# Pairing a minibinder with the edge of a universal stress protein

An arginine ends an otherwise hydrophobic strand in this target, a universal stress protein from Micrococcales. The starting design, an 87-residue minibinder, met it with an aspartate, laid its first strand alongside the target's, and rested its third helix nearby. Nothing here was measured experimentally: all structures and binding effects are computational predictions.

Target sequence: MSTATITRDTRPILVGVDGSSTSVEALRTAGRLGAALNLPIRAVTTWVVDPGFGGYVPIDVTGPQEVAQEILDRALAVAFDGEPPVDLEAALVYGPAAPTLIEQSETASMMIVGSRGLGGFRGMLLGSVSVACVHHAHCPVLVIRPEERTADSA

Starting binder: YKVRFVLDRDDEDGTFQIVILVDEDDDGPDNVELHFTLDEAEEFLEEFESKENPEDYDDPAAKLAKIFPKEFESVFRFLKAIVKVFR

Here is the predicted structure of the unmutated complex.
């Protein structure tokens, strides 16, 4: 098939945010790519409730959700100097990080995740969440290596 | 199959590599890595977009683009943006 009629994929760029410096760089990269592609950004922080002793979920879930909201808010403020793109959607999603991000990738045009300092994938150090996303996401995955703080001049 | 790419920037020598990872059904590490400097990515994108008949190429990316046209179209759109942004 030489040419196809294409419905332009307008689904957002999904970014997993855990508050690490790598997830901040993933947000910055998403901002640049979203602007270049005219795509919205969906920044997701996941949260869970520790079932505690006994294995059932307590009634009060506001603490873990509030912590996740603070992580997301701070990462956005750091990544964009307090001015995130107007078309960025920030969301908290209940669930463990890797399975939740993989499910969220079903409605994304691309997922951006950070790497971390474990060896493994073709010379790139990936954390357990990033490895799972690379192997199981439902969209292309861009993995961001940690950057030095020397990017101030850029 | 899934197509993934990894941004790998090497600031020591000023080169920039874009790695495209593609799953196949084989066991073990069954991803196909396609490595591009920024200049090579630009050449690849121009050549790939101008091709009318990809069966003439032994290029692994051209073969995989035939198998995954929607996925590669999306990845190539992002690859173009990466090349433009990180030039």
């Amino acid at each position: 098939m030489s040419t196809a009629t294409i419905t332009r994929d307008t689904r957002p760029i999904l970014v997993g945010v855990d508050g690490s410096s790598t997830s901040v760089e993933a947000l910055r990269t998403a901002g640049r790519l979203g602007a270049a592609l005219n795509l919205p950004i969906r920044a997701v922080t996941t949260w869970v409730v520790d079932p505690g002793f006994g294995g059932y979920v307590p009634i009060d879930v506001t603490g873990p959700q509030e912590v996740a909201q603070e992580i997301l808010d701070r990462a956005l403020a750091v990544a964009f100097d307090g001015e995130p793109p107007v078309d960025l959607e920030a969301a908290l999603v209940y669930g463990p990080a890797a399975p939740t991000l993989i499910e969220q990738s079903e409605t994304a045009s691309m997922m951006i995740v950070g790497s971390r300092g474990l060896g493994g994938f073709r010379g790139m150090l990936l954390g357990s969440v990033s490895v799972a996303c690379v192997h199981h996401a439902h969209c292309p995955v861009l993995v961001i290596r940690p950057e030095e703080r020397t990017a101030d001049s850029a | 199959y899934k197509v993934r790419f990894v941004l790998d920037r090497d600031d020591e020598d000023g080169t920039f590599q874009i790695v495209i990872l593609v799953d196949e059904d084989d066991d073990g590490p069954d991803n196909v890595e396609l490595h591009f400097t920024l200049d090579e990515a630009e050449e690849f994108l121009e050549e790939f977009e101008s091709k009318e008949n990809p069966e003439d190429y032994d290029d692994p990316a051209a073969k995989l683009a035939k198998i995954f046209p929607k996925e590669f179209e999306s990845v190539f759109r992002f690859l173009k943006a990466i090349v433009k942004v990180f030039r």

Each step modified the best design so far, called the reference.

## Step 1: V3A and E33V

Given V3A and E33V, the model expected diminished binding. Binder V3 had grazed target P140 and V141, while binder E33 had formed a salt bridge with target R122. Valine cannot replace that charge, but the variant had no reliable placement, so either substitution could have been responsible.

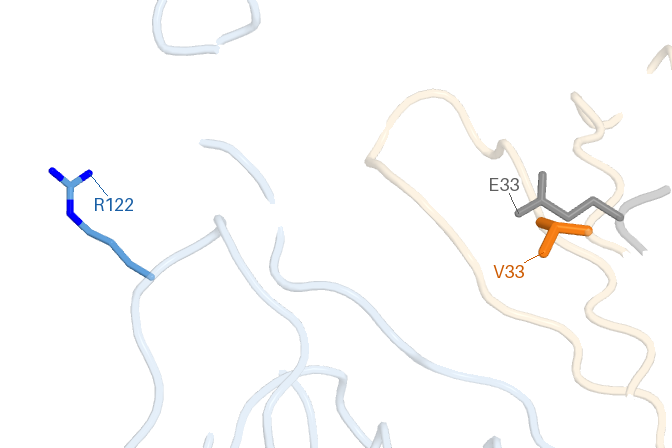
E33V beside target R122, with the old side chain gray, the new one orange and the target blue. Throughout, dashed lines are the polar contacts of just the one model drawn; the text follows the consensus of the predictions, so the two can differ.

## Step 2: R4K, F5A, N31D and S74D

The thing to know about R4K, F5A, N31D and S74D is that they weakened the predicted interaction. Binder R4 had leaned on target V134 and V141, and binder F5 on target P140 and L142; the other two made little contact. Losing the aromatic ring plausibly hurt, though no trustworthy complex emerged to inspect.

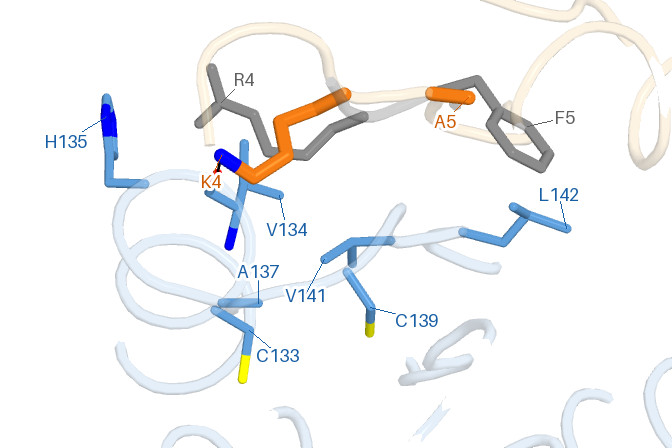
R4K and F5A near target V134, V141 and L142.

## Step 3: K2V, R77K, V85E and F86Q

With K2V, R77K, V85E and F86Q included, the binder was expected to underperform the reference. Binder R77 had hydrogen-bonded to the backbone of target D9, while binder V85 and F86 had covered target R32 and T29. Polar replacements may have spoiled that helix packing, but the new geometry was uncertain.

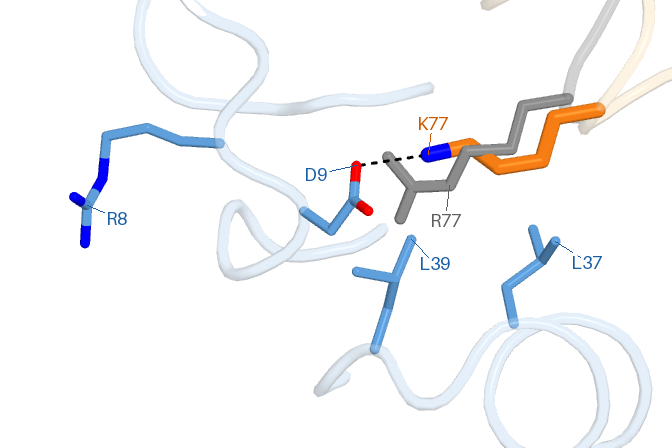
R77K near target R8, D9, L37 and L39.

## Step 4: G28S and F78I

G28S and F78I were predicted to be affinity-enhancing, and both were kept. In the binder's third helix, F78 had spread across target L37, L39, S109 and M110. The smaller isoleucine settled against target M110 and P140, perhaps a better fit, although neighboring helix contacts were lost. Binder loop position 28 made no lasting contact, yet an indirect contribution remained possible.

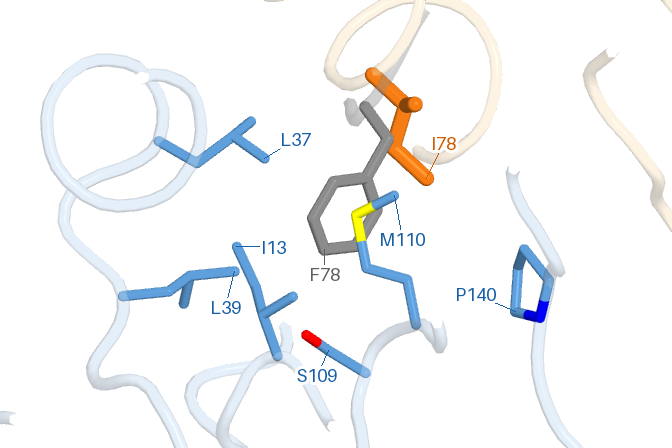
F78I among target L37, L39, M110 and P140.

## Step 5: L7M, D11L, D23M and F76H

Given L7M, D11L, D23M and F76H, the model expected improved binding, and this became the reference. Binder M7 retained the backbone hydrogen bonds to target V143 and R145, and its flexible side chain added packing against target L142 and I144. D11L gained contact with target E148 while removing a potentially repulsive negative charge. Binder M23 and H76 made no persistent contact, but no substitution could be credited alone.

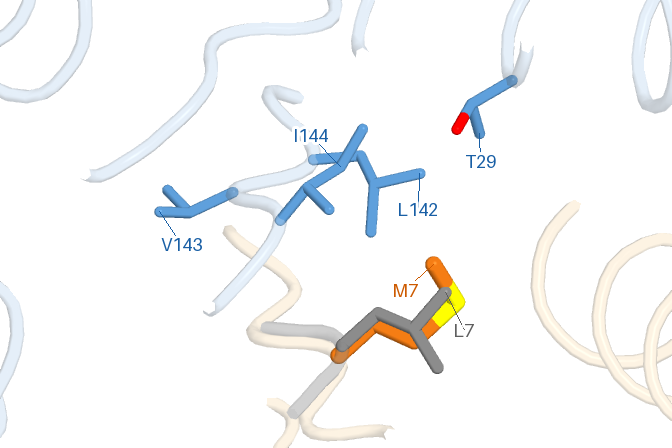
L7M beside target L142, V143 and I144.

## Step 6: R77K and A81L

The thing to know about R77K and A81L is that they greatly weakened the modelled interaction. Binder A81 had sat against target L37, where leucine may have been too bulky. Lysine may also have missed arginine's hydrogen bond to target D9. Without a dependable pose, both ideas remained inferences.

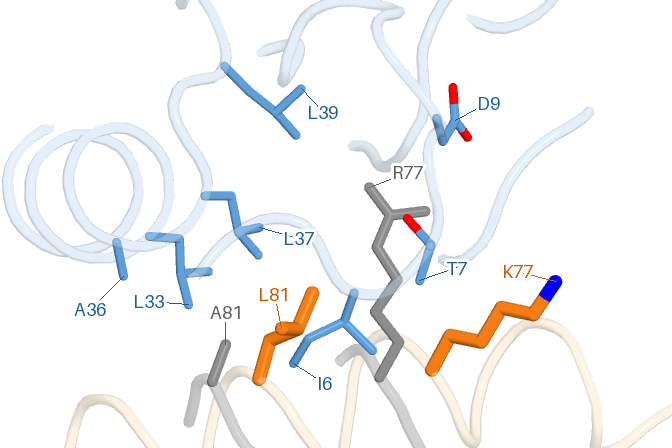
A81L and R77K near target D9, L33 and L37.

## Step 7: M7D and A81L

With M7D and A81L included, the binder was predicted to fall far behind the reference. It again lacked a convincing placement. Besides the possible crowding at binder position 81, aspartate put a charge where methionine had met target L142 and I144, and burying charge among hydrophobic groups is usually costly.

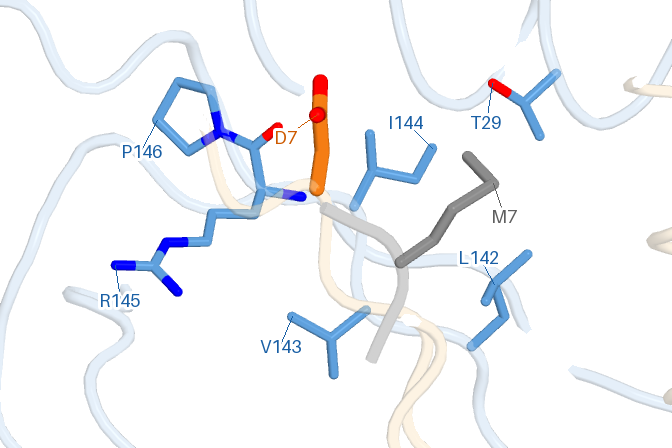
M7D, laid onto the earlier design's pose, near target L142 and I144.

## Step 8: F5K and D10S

The computed verdict on F5K and D10S was strongly affinity-reducing. Binder F5 had rested on target L142 and paired its backbone with target V141 and V143. Lysine instead touched target V134 in a shifted complex, while binder S10 only brushed the target. Losing the ring probably unsettled the strand pairing.

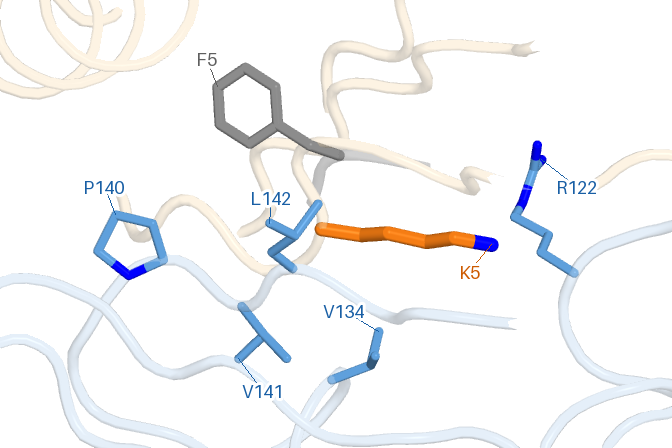
F5K near target V134, V141 and L142.

## Step 9: R4N, V6A, D8E and R9L

Given R4N, V6A, D8E and R9L, the model expected poorer binding. The binder's first strand slid: its L9 took over the backbone bonds to target V143 and R145, and its M7 moved to target V141. Binder E8 preserved the salt bridge to target R145, but contacts from binder K2 and V3 disappeared, suggesting a less favorable strand alignment.

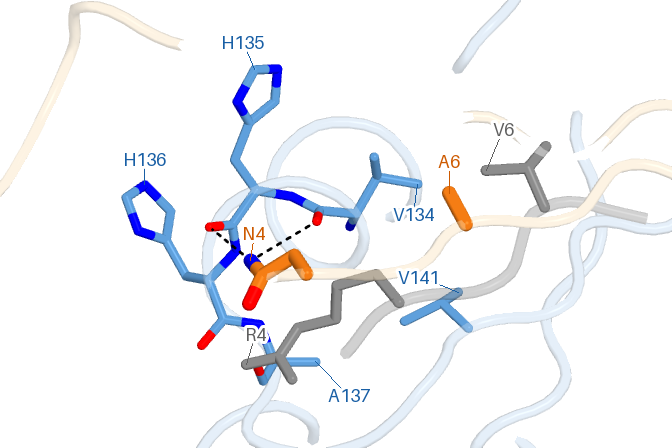
R4N and V6A near target V134 and H135, with the old binder laid onto the new pose.

## Step 10: F5V and I82Y

The main point about F5V and I82Y is that they sharply weakened the predicted interaction. Binder position 82 still touched target L33, but binder position 5 lost its packing against target L142. The strand slid again, bringing binder R9 opposite target V143. Phenylalanine may have helped hold the original alignment.

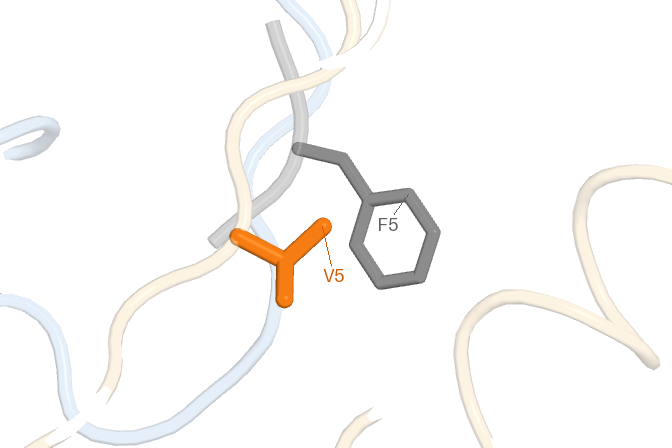
F5V, with the old binder laid onto the new pose.

## Step 11: R77A and I78T

As long as it carried R77A and I78T, the binder was expected to trail the reference badly. Alanine gave up the hydrogen bond to target D9, and threonine kept contact with target M110 but lost P140. The binder shifted, possibly because these smaller side chains anchored its helix poorly.

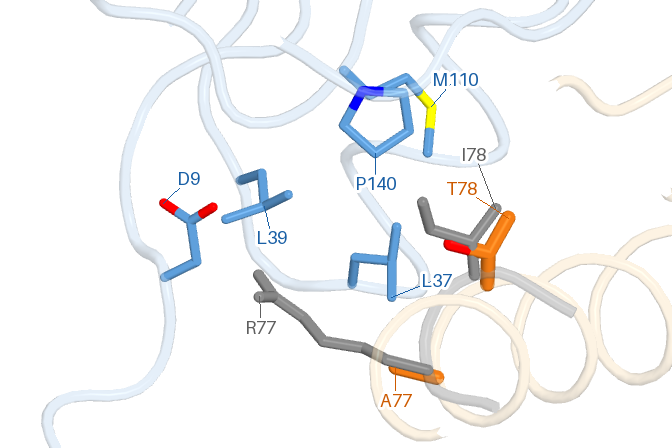
I78T and R77A near target D9, M110 and P140.

## Step 12: R4A and V6Y

R4A and V6Y were computed to be roughly affinity-neutral, leaving the reference unchanged. Alanine lost arginine's hydrogen bonds to the backbone of target V134, A137 and C139. In the shifted complex, binder position 6 exchanged target M124 for L126, V143 and R145. Tyrosine may have compensated, or those hydrogen bonds may have been worth little.

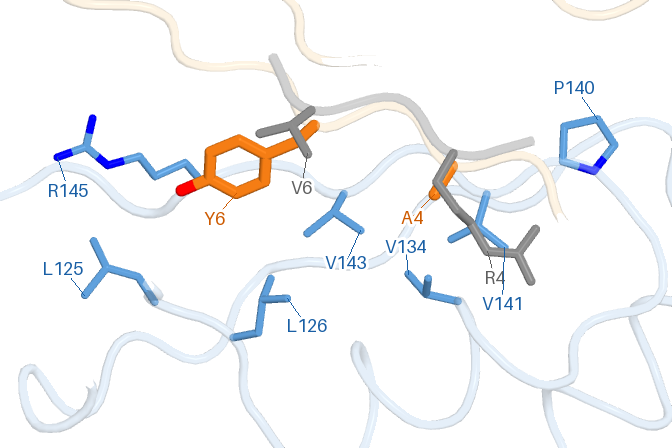
R4A and V6Y near target L126, V134, V143 and R145.

## Step 13: R4N and D8E

Given R4N and D8E, the model expected better binding, and both were carried forward. Binder N4 kept contact with target V134 without arginine's hydrogen bonds, and the longer binder E8 maintained the salt bridge to target R145. Binder K2 and V6 gained packing against target H135 and R145, respectively, though the contacts did not clearly explain the improvement. The result suggested that step 9 had suffered from adding V6A, R9L or both.

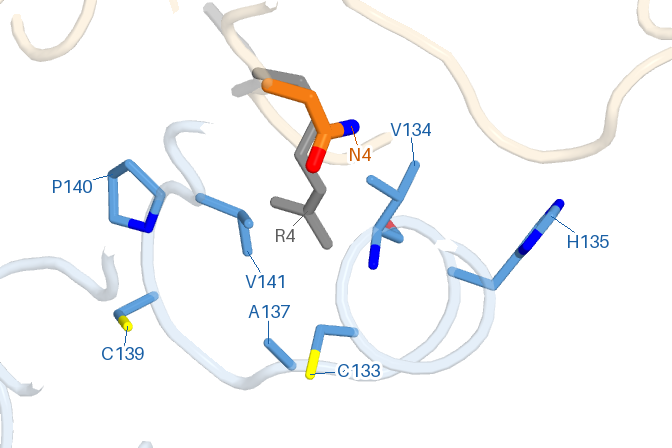
R4N near target V134, H135 and A137.

## Step 14: V6A and V32G

The thing to know about V6A and V32G is that they severely weakened the computed interaction. Binder V6 had pressed against target V143 and R145, whereas alanine hardly reached that strand. Binder position 32 had no regular target contact, but glycine there may have destabilized the binder's third strand.

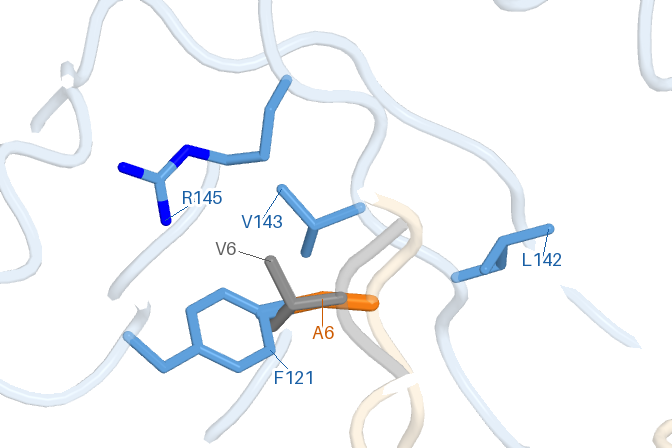
V6A near target L142, V143 and R145.

## Step 15: N4E, D10E, E24I and D26E

With N4E, D10E, E24I and D26E included, the binder was predicted to underperform the reference. Binder E10 gained a salt bridge to target R145 but remained near the like charge of target E148. As the complex shifted, binder E4 only skimmed target V134, and D26E lost a hydrogen bond to target H135. The losses apparently outweighed the gain.

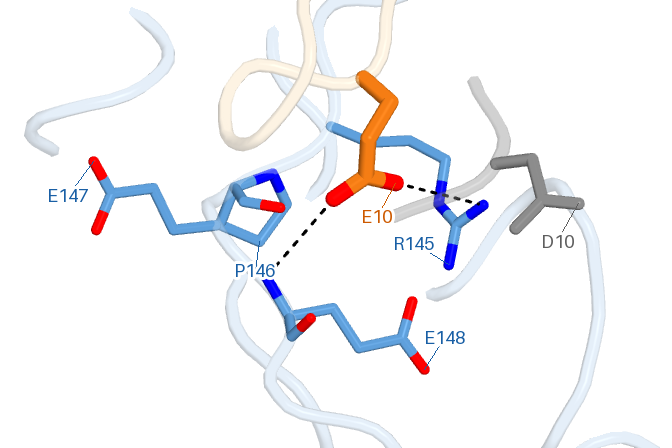
D10E near target R145 and E148, with the old binder laid onto the new pose.

## Step 16: R9L and E55A

The prediction for R9L and E55A read as strongly affinity-reducing. Binder R9 had hovered by target P146, E147 and E148. Leucine instead packed against target I144 and took up backbone bonds to V143 and R145, echoing the slide in step 9. Binder loop position 55 made no sustained contact either way.

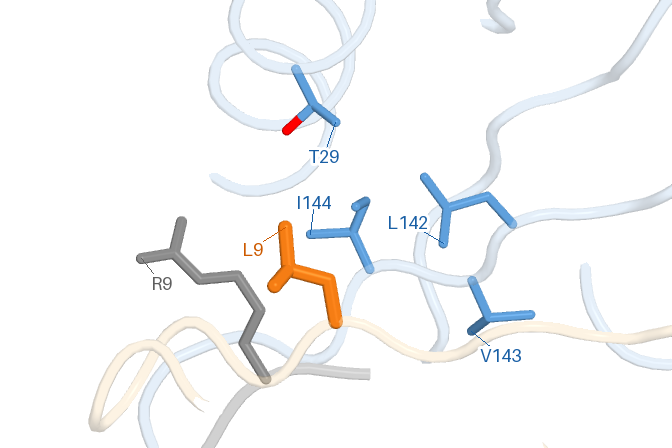
R9L near target V143 and I144, with the old binder laid onto the new pose.

## Step 17: R9L and S74K

Given R9L and S74K, the model expected greatly diminished binding. Binder L9 again moved onto target I144, while binder K74 touched target P140 and brought positive charge near target R11. Every variant containing R9L had slid, suggesting that leucine competed for binder M7's hydrophobic site, although it was never tested alone.

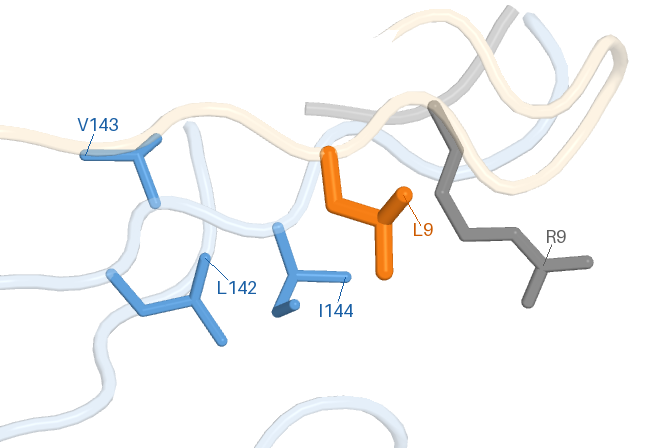
R9L beside target L142, V143 and I144, with the old binder laid onto the new pose.

## The resulting design

The best design came from step 13 and carried R4N, L7M, D8E, D11L, D23M, G28S, F76H and F78I. It was predicted to be far better than the start, with a confidently modelled interface.

Final binder: YKVNFVMERDLEDGTFQIVILVMEDDDSPDNVELHFTLDEAEEFLEEFESKENPEDYDDPAAKLAKIFPKEFESVHRILKAIVKVFR

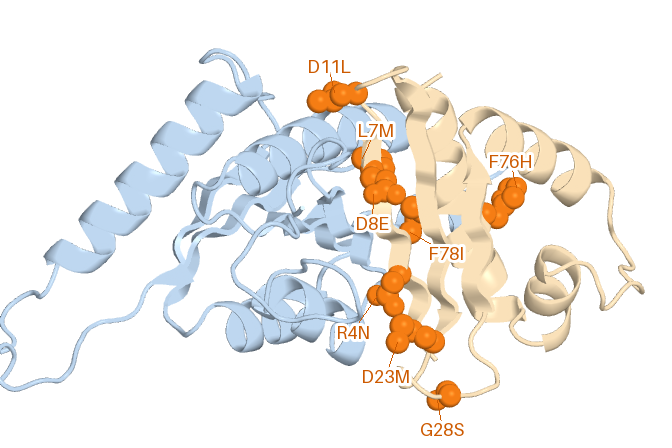
The final complex, with the target pale blue, the binder pale orange and side chains that differ from the start as orange spheres.

## What this target wants

The predictions favored a binder strand whose positions 3, 5 and 7 paired with the backbone of target V141, V143 and R145. The preferred side chains were phenylalanine at 5 against target L142, something larger than alanine at 6, methionine at 7 against target I144, and an acid at 8 facing target R145. Binder position 4 did not need arginine.

On the binder's helix, they favored arginine at 77, isoleucine at 78 against target M110 and P140, a small residue at 81, and hydrophobic groups at 82, 85 and 86 over target L33, R32 and T29.

Because substitutions always came in groups, these preferences are inferences. The predictions argued against charge at binder positions 5 and 7, polar or bulkier groups on the helix's packing face, and a leucine at 9 that could pull the strand out of alignment.